Researcher: The target is the ribonuclease P protein component from Actinomycetes: MLAQQHRMRASAQFSATTRSGARSGRRNLVLYTAKTGEEPTIIGFIVSKAVGNAVTRNKTKRRLRDIIAPFVAENPTGYRVVVRALPPAASAPYTDLETDLTSALATTLKKLGATAREEL

The starting minibinder is: NMEAEIEAARDRVIAALSLDTPPDDAFEVFERQLYRILRAYFGNAEESPEDEEVYERVQDTMDEAIAAFFSELYAKKARLKAEATGEPPSQ

In silico complex, binder last:
């Protein structure tokens, strides 16, 4: 459901986000968030072989895209987000993935707000 | 070798865990060591998008290392909880 303009494609965008973004981990995933000001929000997914075969990895990525789509709709500019799926994600209930992603995202946004205030 | 260094870094962080250690705090310590190790073996691949194959290998290595880290983290917390309550770990 995530529109093409909101999909992270470049390896440099992935690495910049995972190196310098705020991060938070849960049982099923790790989430990294960077603030970019006025650029379109883009979302990247890292789903490794540890999660499963290609069918399982594609299913996991599709579920995570569906979960984060409302955030992108509410925030069409200003963020780069990378979602790294962990092995338990392959068999997790959708609601557990949703809880993990939304709570991790909220934590990273809070960290970004605190960092911005400290830089003043 | 690289895998041994990653395993040693994971084991050090896991050995220092307590029930009160937030998972994100432990993860940040481990992830910092993991980046240092990967940079030593792959150089600036994360900063040079010209080599997508190397970048993808770095991400695959990170994914496997992070998965192993959280697997061990939750196993350790279950053992610590069992020791504190006298119950065997459910995992």
């Amino acid at each position: 459901m995530l529109a093409q303009q909101h999909r992270m494609r470049a390896s440099a965008q992935f690495s910049a986000t995972t190196r310098s973004g705020a991060r938070s981990g849960r049982r099923n995933l790790v989430l990294y968030t960077a603030k970019t000001g006025e650029e379109p929000t883009i979302i990247g997914f890292i789903v490794s072989k540890a999660v499963g075969n290609a069918v399982t990895r594609n299913k996991t990525k599709r579920r995570l895209r569906d979960i984060i789509a409302p955030f992108v709709a509410e925030n069409p500019t200003g963020y780069r987000v990378v979602v790294r799926a962990l092995p338990p994600a392959a068999s997790a209930p959708y609601t557990d993935l949703e809880t993990d992603l939304t709570s991790a995202l909220a934590t990273t946004l809070k960290k970004l707000g605190a960092t911005a205030r400290e830089e003043l | 070798n690289m895998e041994a260094e990653i395993e040693a870094a994971r084991d050090r962080v896991i050995a220092a865990l307590s029930l009160d250690t937030p998972p994100d705090d432990a993860f940040e310590v481990f992830e910092r060591q993991l980046y240092r190790i990967l940079r030593a073996y792959f150089g600036n691949a994360e900063e040079s998008p010209e080599d997508e194959e190397v970048y993808e290998r770095v991400q695959d290595t990170m994914d496997e290392a992070i998965a192993a880290f959280f697997s061990e983290l939750y196993a350790k917390k279950a053992r610590l909880k069992a020791e504190a309550t006298g119950e065997p770990p459910s995992q």

Modeller: Every structure and binding outcome here is a computational prediction rather than a measurement.

Researcher: Suppose the binder has proline in place of Glu28. Does it bind more poorly?

Modeller: No, predicted binding is about the same. Proline still rests against target Arg23, and the lost salt bridge to target Lys111 seems dispensable. Only improvements carry forward, so the start remains the parent sequence.

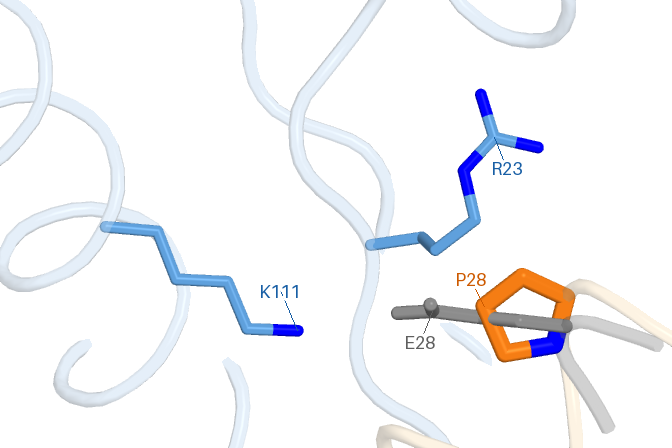
Proline (orange) in place of binder Glu28 (gray), with target Arg23 and Lys111 (blue). The close-ups each come from a single predicted structure, whose polar contacts are dashed; a bond that most other predictions lack is treated as absent in the text.

Researcher: How would it fare with phenylalanine in place of Tyr55 and glutamate in place of Ile66?

Modeller: Far worse, by prediction. Tyr55 lies against target Ser11 and Ser15, and Ile66 against target Arg84. The variant has no reliable pose, so its contacts cannot explain the drop.

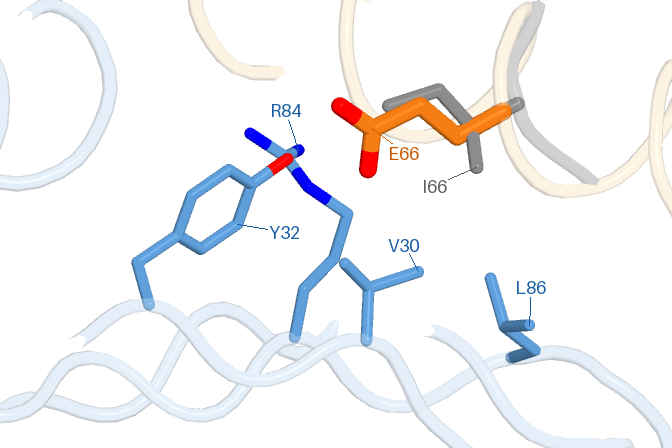
Glutamate in place of Ile66, overlaid on the parent pose, with target Val30, Tyr32, Arg84 and Leu86.

Researcher: Lysine in place of Phe27, with aspartate in place of Glu31: worth it?

Modeller: Probably not; binding is predicted to fall. Phe27 touches target Arg23 and Val30, while Glu31 bonds to target Arg23 and Tyr32. The new placement is uncertain, but lysine may repel that arginine and aspartate may fall short of it.

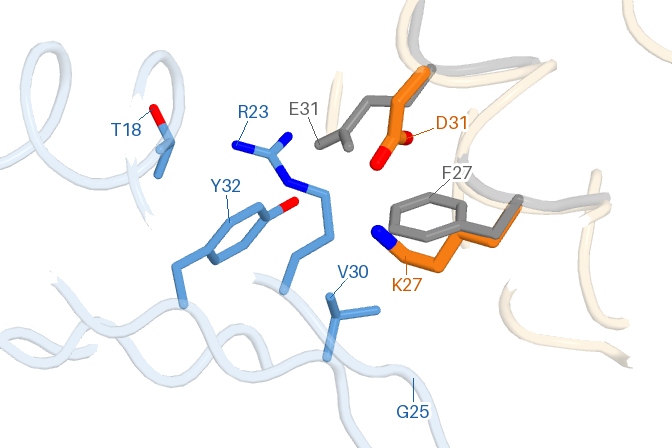
Lysine and aspartate in place of Phe27 and Glu31, overlaid on the parent pose, with target Arg23, Val30 and Tyr32.

Researcher: Suppose we have asparagine in place of both Glu31 and Asp63. A poorer binder?

Modeller: Yes, far poorer in the prediction, with no dependable pose. Neutral amides cannot keep the respective salt bridges to target Arg23 and Arg84, though this round cannot separate the two losses.

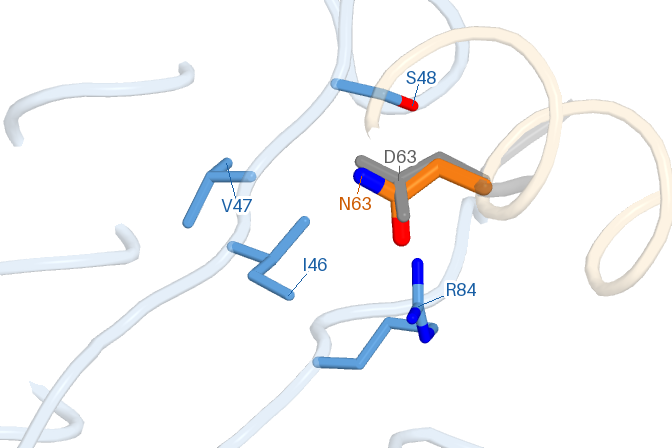
Asparagine in place of Asp63, overlaid on the parent pose, with target Ser48 and Arg84.

Researcher: Were it to carry asparagine in place of Asp24 and serine in place of Glu28, how would it compare?

Modeller: Worse binding is expected, and the pose is unresolved. Removing both charges presumably forfeits their salt bridges to target Arg26 and Lys111.

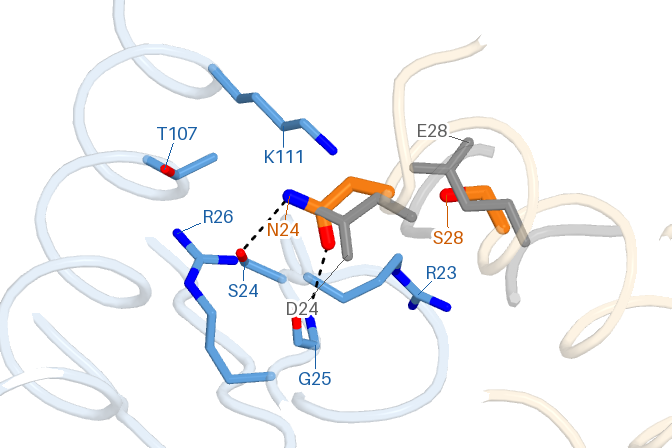
Asparagine and serine in place of Asp24 and Glu28, with target Arg23, Ser24, Arg26 and Lys111.

Researcher: I'm considering arginine in place of Tyr35, tyrosine in place of Asp63 and methionine in place of Phe70. Worthwhile?

Modeller: Probably, yes. A large gain is predicted, and this becomes the parent sequence. Tyr63 gives up the salt bridge to target Arg84 but adds contact with target Ala85 and Pro87, hydrogen-bonding to the alanine's backbone. Met70 trades target Val30 for Gly25 and Arg26. Arg35 keeps a hydrogen bond to target Thr18's backbone despite nearby positive charges. No single mutation can take the credit.

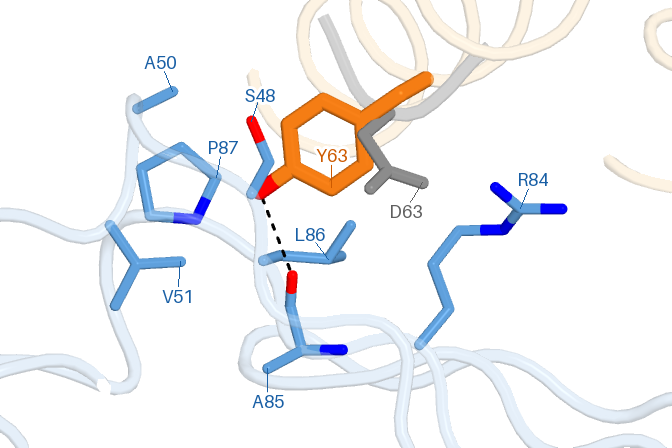
Tyrosine in place of Asp63, with target Ser48, Arg84, Ala85 and Pro87.

Researcher: Suppose it now has aspartate in place of Glu31 and tryptophan in place of Ile66. Does binding suffer?

Modeller: Yes, predicted binding drops sharply, leaving no trustworthy pose. Aspartate may be too short for target Arg23 and Tyr32, and tryptophan may crowd the spot where isoleucine meets target Arg84.

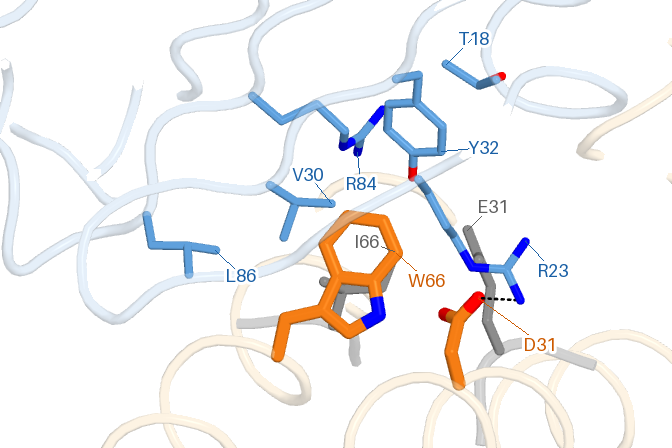
Aspartate and tryptophan in place of Glu31 and Ile66, with target Arg23, Tyr32, Arg84 and Leu86.

Researcher: How would glutamine in place of Asp24 and glycine in place of Tyr55 fare?

Modeller: Far worse as modelled, with no clear placement. Glutamine could disrupt Asp24's bonds to target Ser24, Gly25 and Arg26. Glycine removes the ring touching target Ser11 and may loosen the binder's helix.

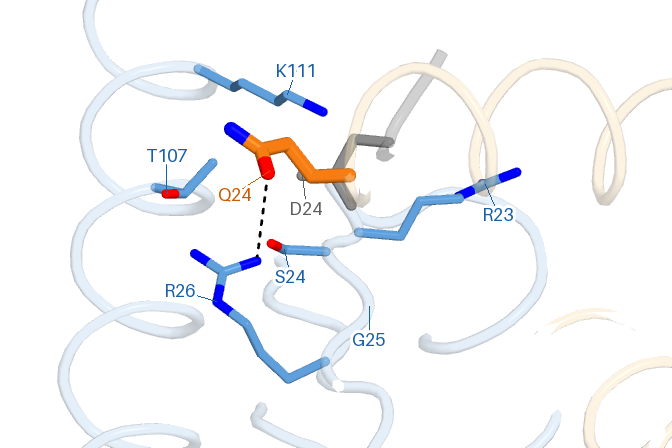
Glutamine in place of Asp24, with target Ser24, Gly25 and Arg26.

Researcher: Is valine in place of Leu17 worth having?

Modeller: Not for binding; no change is expected. Neither residue makes lasting contact with the target from this binder loop, so leucine stays.

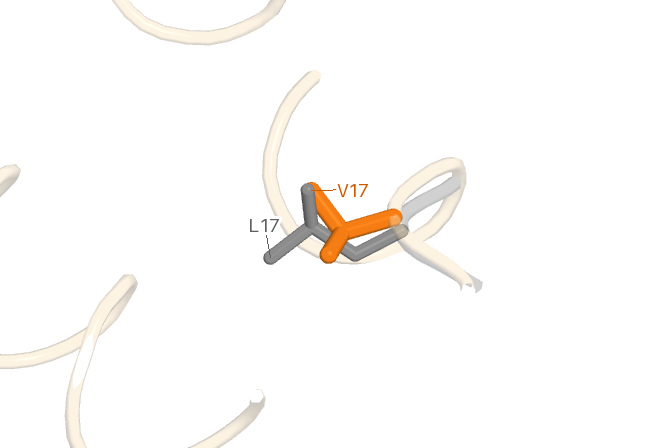
Valine in place of Leu17, with no target residue close enough to draw.

Researcher: Suppose alanine is present in place of Glu31. Is the binder poorer?

Modeller: Yes, far poorer by prediction, and its pose is unsettled. This round isolates Glu31, suggesting that its salt bridge to target Arg23 and hydrogen bond to target Tyr32 anchor the binder.

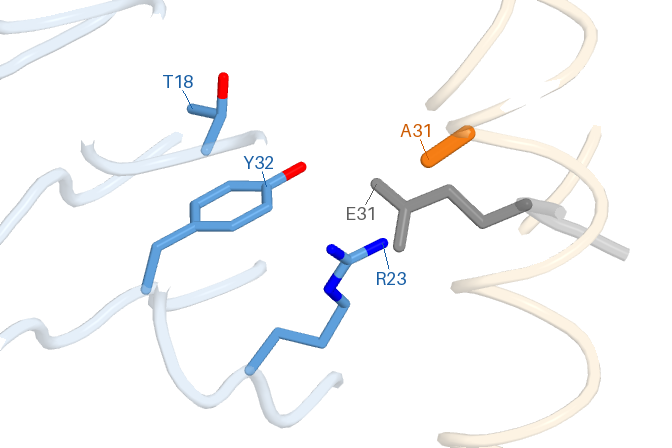
Alanine in place of Glu31, with target Thr18, Arg23 and Tyr32.

Researcher: Were it to carry tyrosine in place of Phe27 and threonine in place of Pro49, how would it do?

Modeller: Predicted binding is worse. Tyr27 keeps the ring's contacts and adds a hydrogen bond to target Tyr32, while Thr49 loses proline's contact with target Ser11 and Ala12. Either mutation could be responsible.

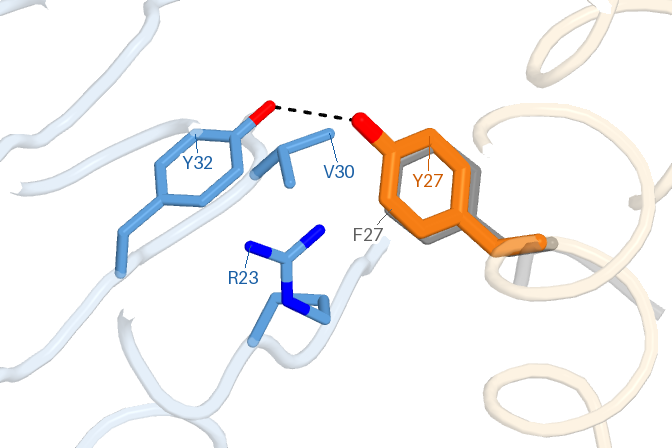
Tyrosine in place of Phe27, with target Arg23, Val30 and Tyr32.

Researcher: Tryptophan in place of Met70, plus aspartate in place of Tyr74: worth it?

Modeller: Probably not; a steep fall is predicted, without a credible pose. The parent's two residues cover target Gly25 through Arg27. Tryptophan may be too bulky at 70, and aspartate lacks tyrosine's broad face.

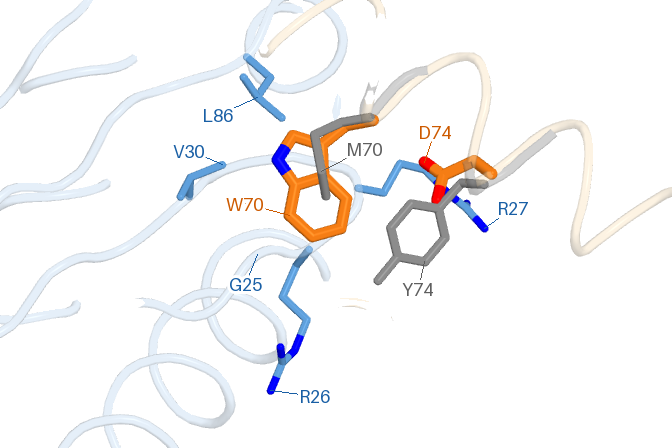
Tryptophan and aspartate in place of Met70 and Tyr74, overlaid on the parent pose, with target Gly25, Arg26, Arg27 and Leu86.

Researcher: Suppose there is just asparagine in place of Tyr74. Does binding weaken?

Modeller: Yes, greatly, in the prediction. Tyrosine lies against target Arg26 and Arg27 and hydrogen-bonds to target Gly25's backbone. Asparagine only grazes the arginines, and binder Asp24 and Glu28 lose their salt bridges.

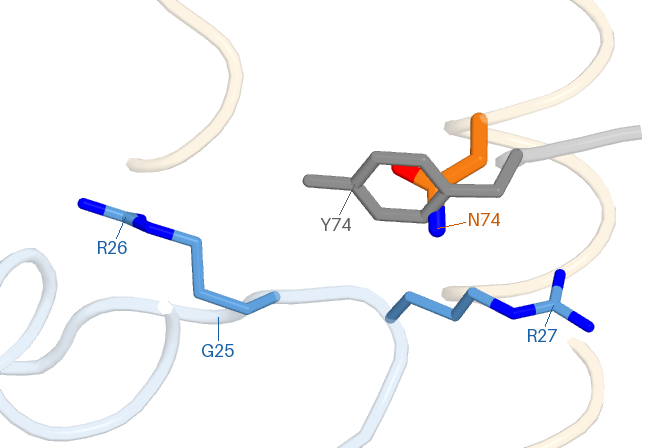
Asparagine in place of Tyr74, with target Gly25, Arg26 and Arg27.

Researcher: How would tryptophan in place of Tyr74 compare?

Modeller: Better binding is predicted, so it joins the parent sequence. Trp74 keeps contact with both arginines and moves the backbone hydrogen bond to target Arg26, although binder Asp24 loses its salt bridge there. A broad aromatic ring seems to suit these long, flat-ended side chains.

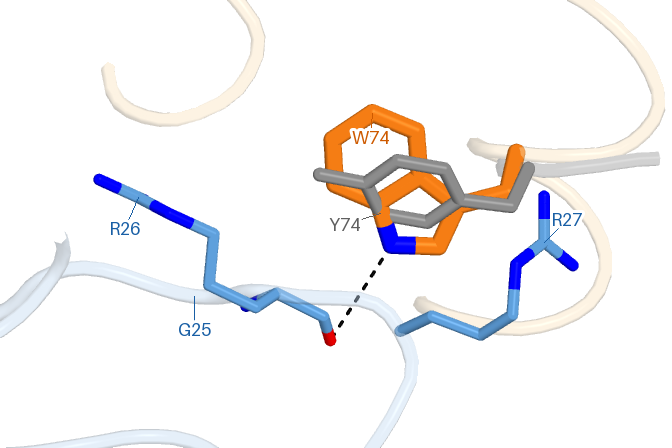
Tryptophan in place of Tyr74, with target Gly25, Arg26 and Arg27.

Researcher: I'm considering alanine in place of Tyr63 and glycine in place of Ala67. Worthwhile?

Modeller: Probably, yes. A gain is predicted, and both carry forward. The smaller residues only skim the target around Ala85 to Pro87, where their predecessors sit snugly. However, binder Glu46 and Glu56 gain salt bridges to target Arg84 and Lys49, respectively. Less bulk may let the binder settle differently.

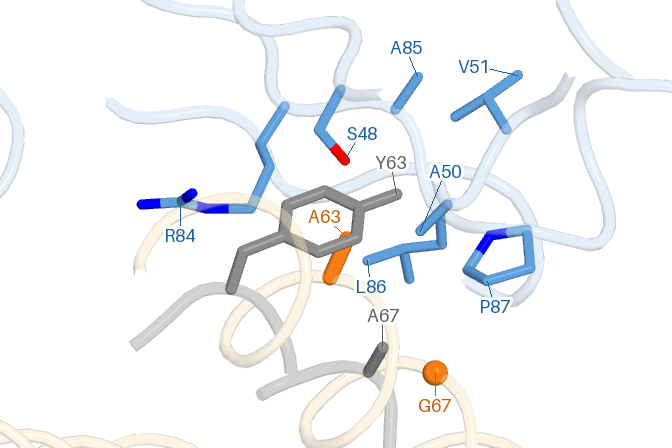
Alanine and glycine in place of Tyr63 and Ala67, with target Ser48, Ala85, Leu86 and Pro87.

Researcher: Suppose it has lysine in place of Asp24. A poorer binder?

Modeller: Yes, far poorer as computed, with no reliable pose. Asp24 hydrogen-bonds to target Ser24 and Gly25 and now pairs with target Lys111. Lysine probably breaks those bonds and turns attraction into repulsion.

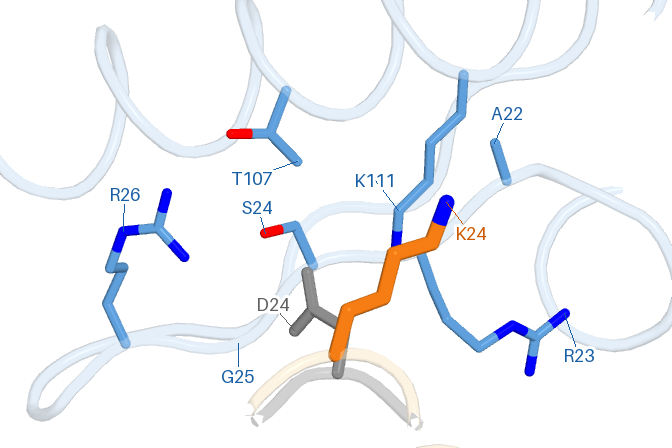
Lysine in place of Asp24, overlaid on the parent pose, with target Ser24, Gly25 and Lys111.

Researcher: How would it fare with leucine in place of Glu28 and threonine in place of Glu47?

Modeller: Predicted binding is on par, so neither is kept. Leu28 still touches target Arg23, and Thr47 meets target Ser15 and Arg19. The salt bridges to target Lys111 and Arg19 disappear at little apparent cost.

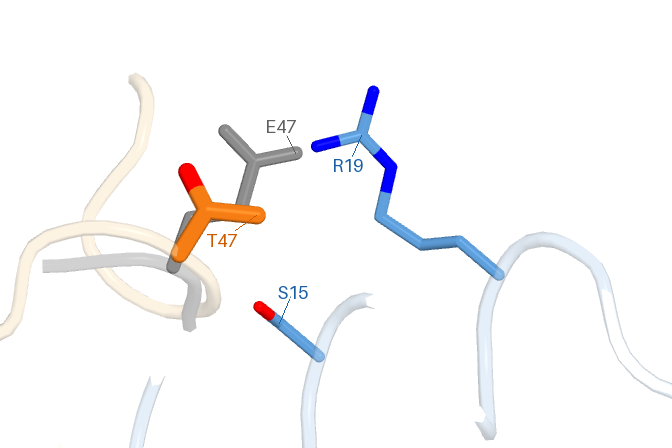
Threonine in place of Glu47, with target Ser15 and Arg19.

Researcher: Alanine in place of Asp24, with glutamate in place of Ile66: worth it?

Modeller: Probably not; binding is predicted to fall sharply. Ala24 loses the hydrogen bonds to target Ser24 and Gly25 and merely brushes target Lys111. Glu66 exchanges contact with target Leu86 for target Val30 and a salt bridge to target Arg84, which apparently cannot compensate.

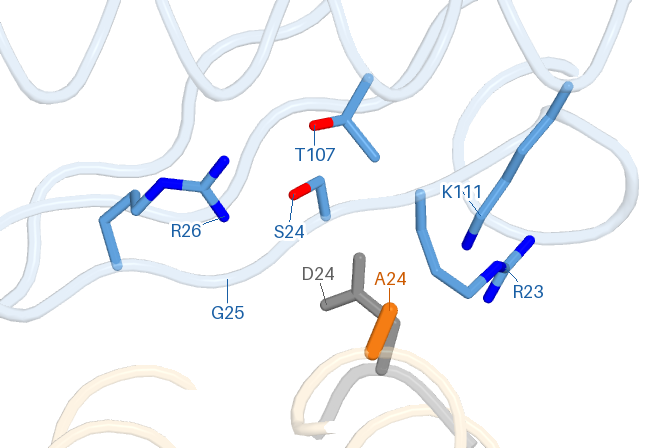
Alanine in place of Asp24, with target Ser24, Gly25 and Lys111.

Researcher: Which design ranks highest overall?

Modeller: The one with Arg35, Ala63, Gly67, Met70 and Trp74, predicted to bind far better than the start, with a confidently modelled interface: NMEAEIEAARDRVIAALSLDTPPDDAFEVFERQLRRILRAYFGNAEESPEDEEVYERVQDTMAEAIGAFMSELWAKKARLKAEATGEPPSQ

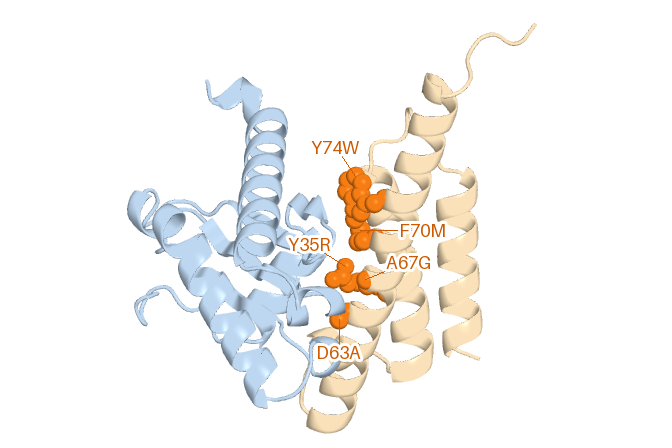
The final complex, with the target pale blue, the binder pale orange and side chains differing from the start as orange spheres.

Researcher: What does this target want from a binder?

Modeller: The predictions favor aspartate at binder position 24 for target Ser24 and Gly25, glutamate at 31 for target Arg23 and Tyr32, and a large aromatic at 74, preferably tryptophan, for target Arg26 and Arg27. Combined mutations give weaker support for keeping binder Phe27, Arg35, Pro49, Ile66 and Met70, with small residues at 63 and 67 together. Binder positions 17, 28 and 47 tolerate some change. The predictions argue against removing or reversing the charge at 24 or 31, shrinking 74, or assuming that an extra hydrogen bond or salt bridge guarantees a gain.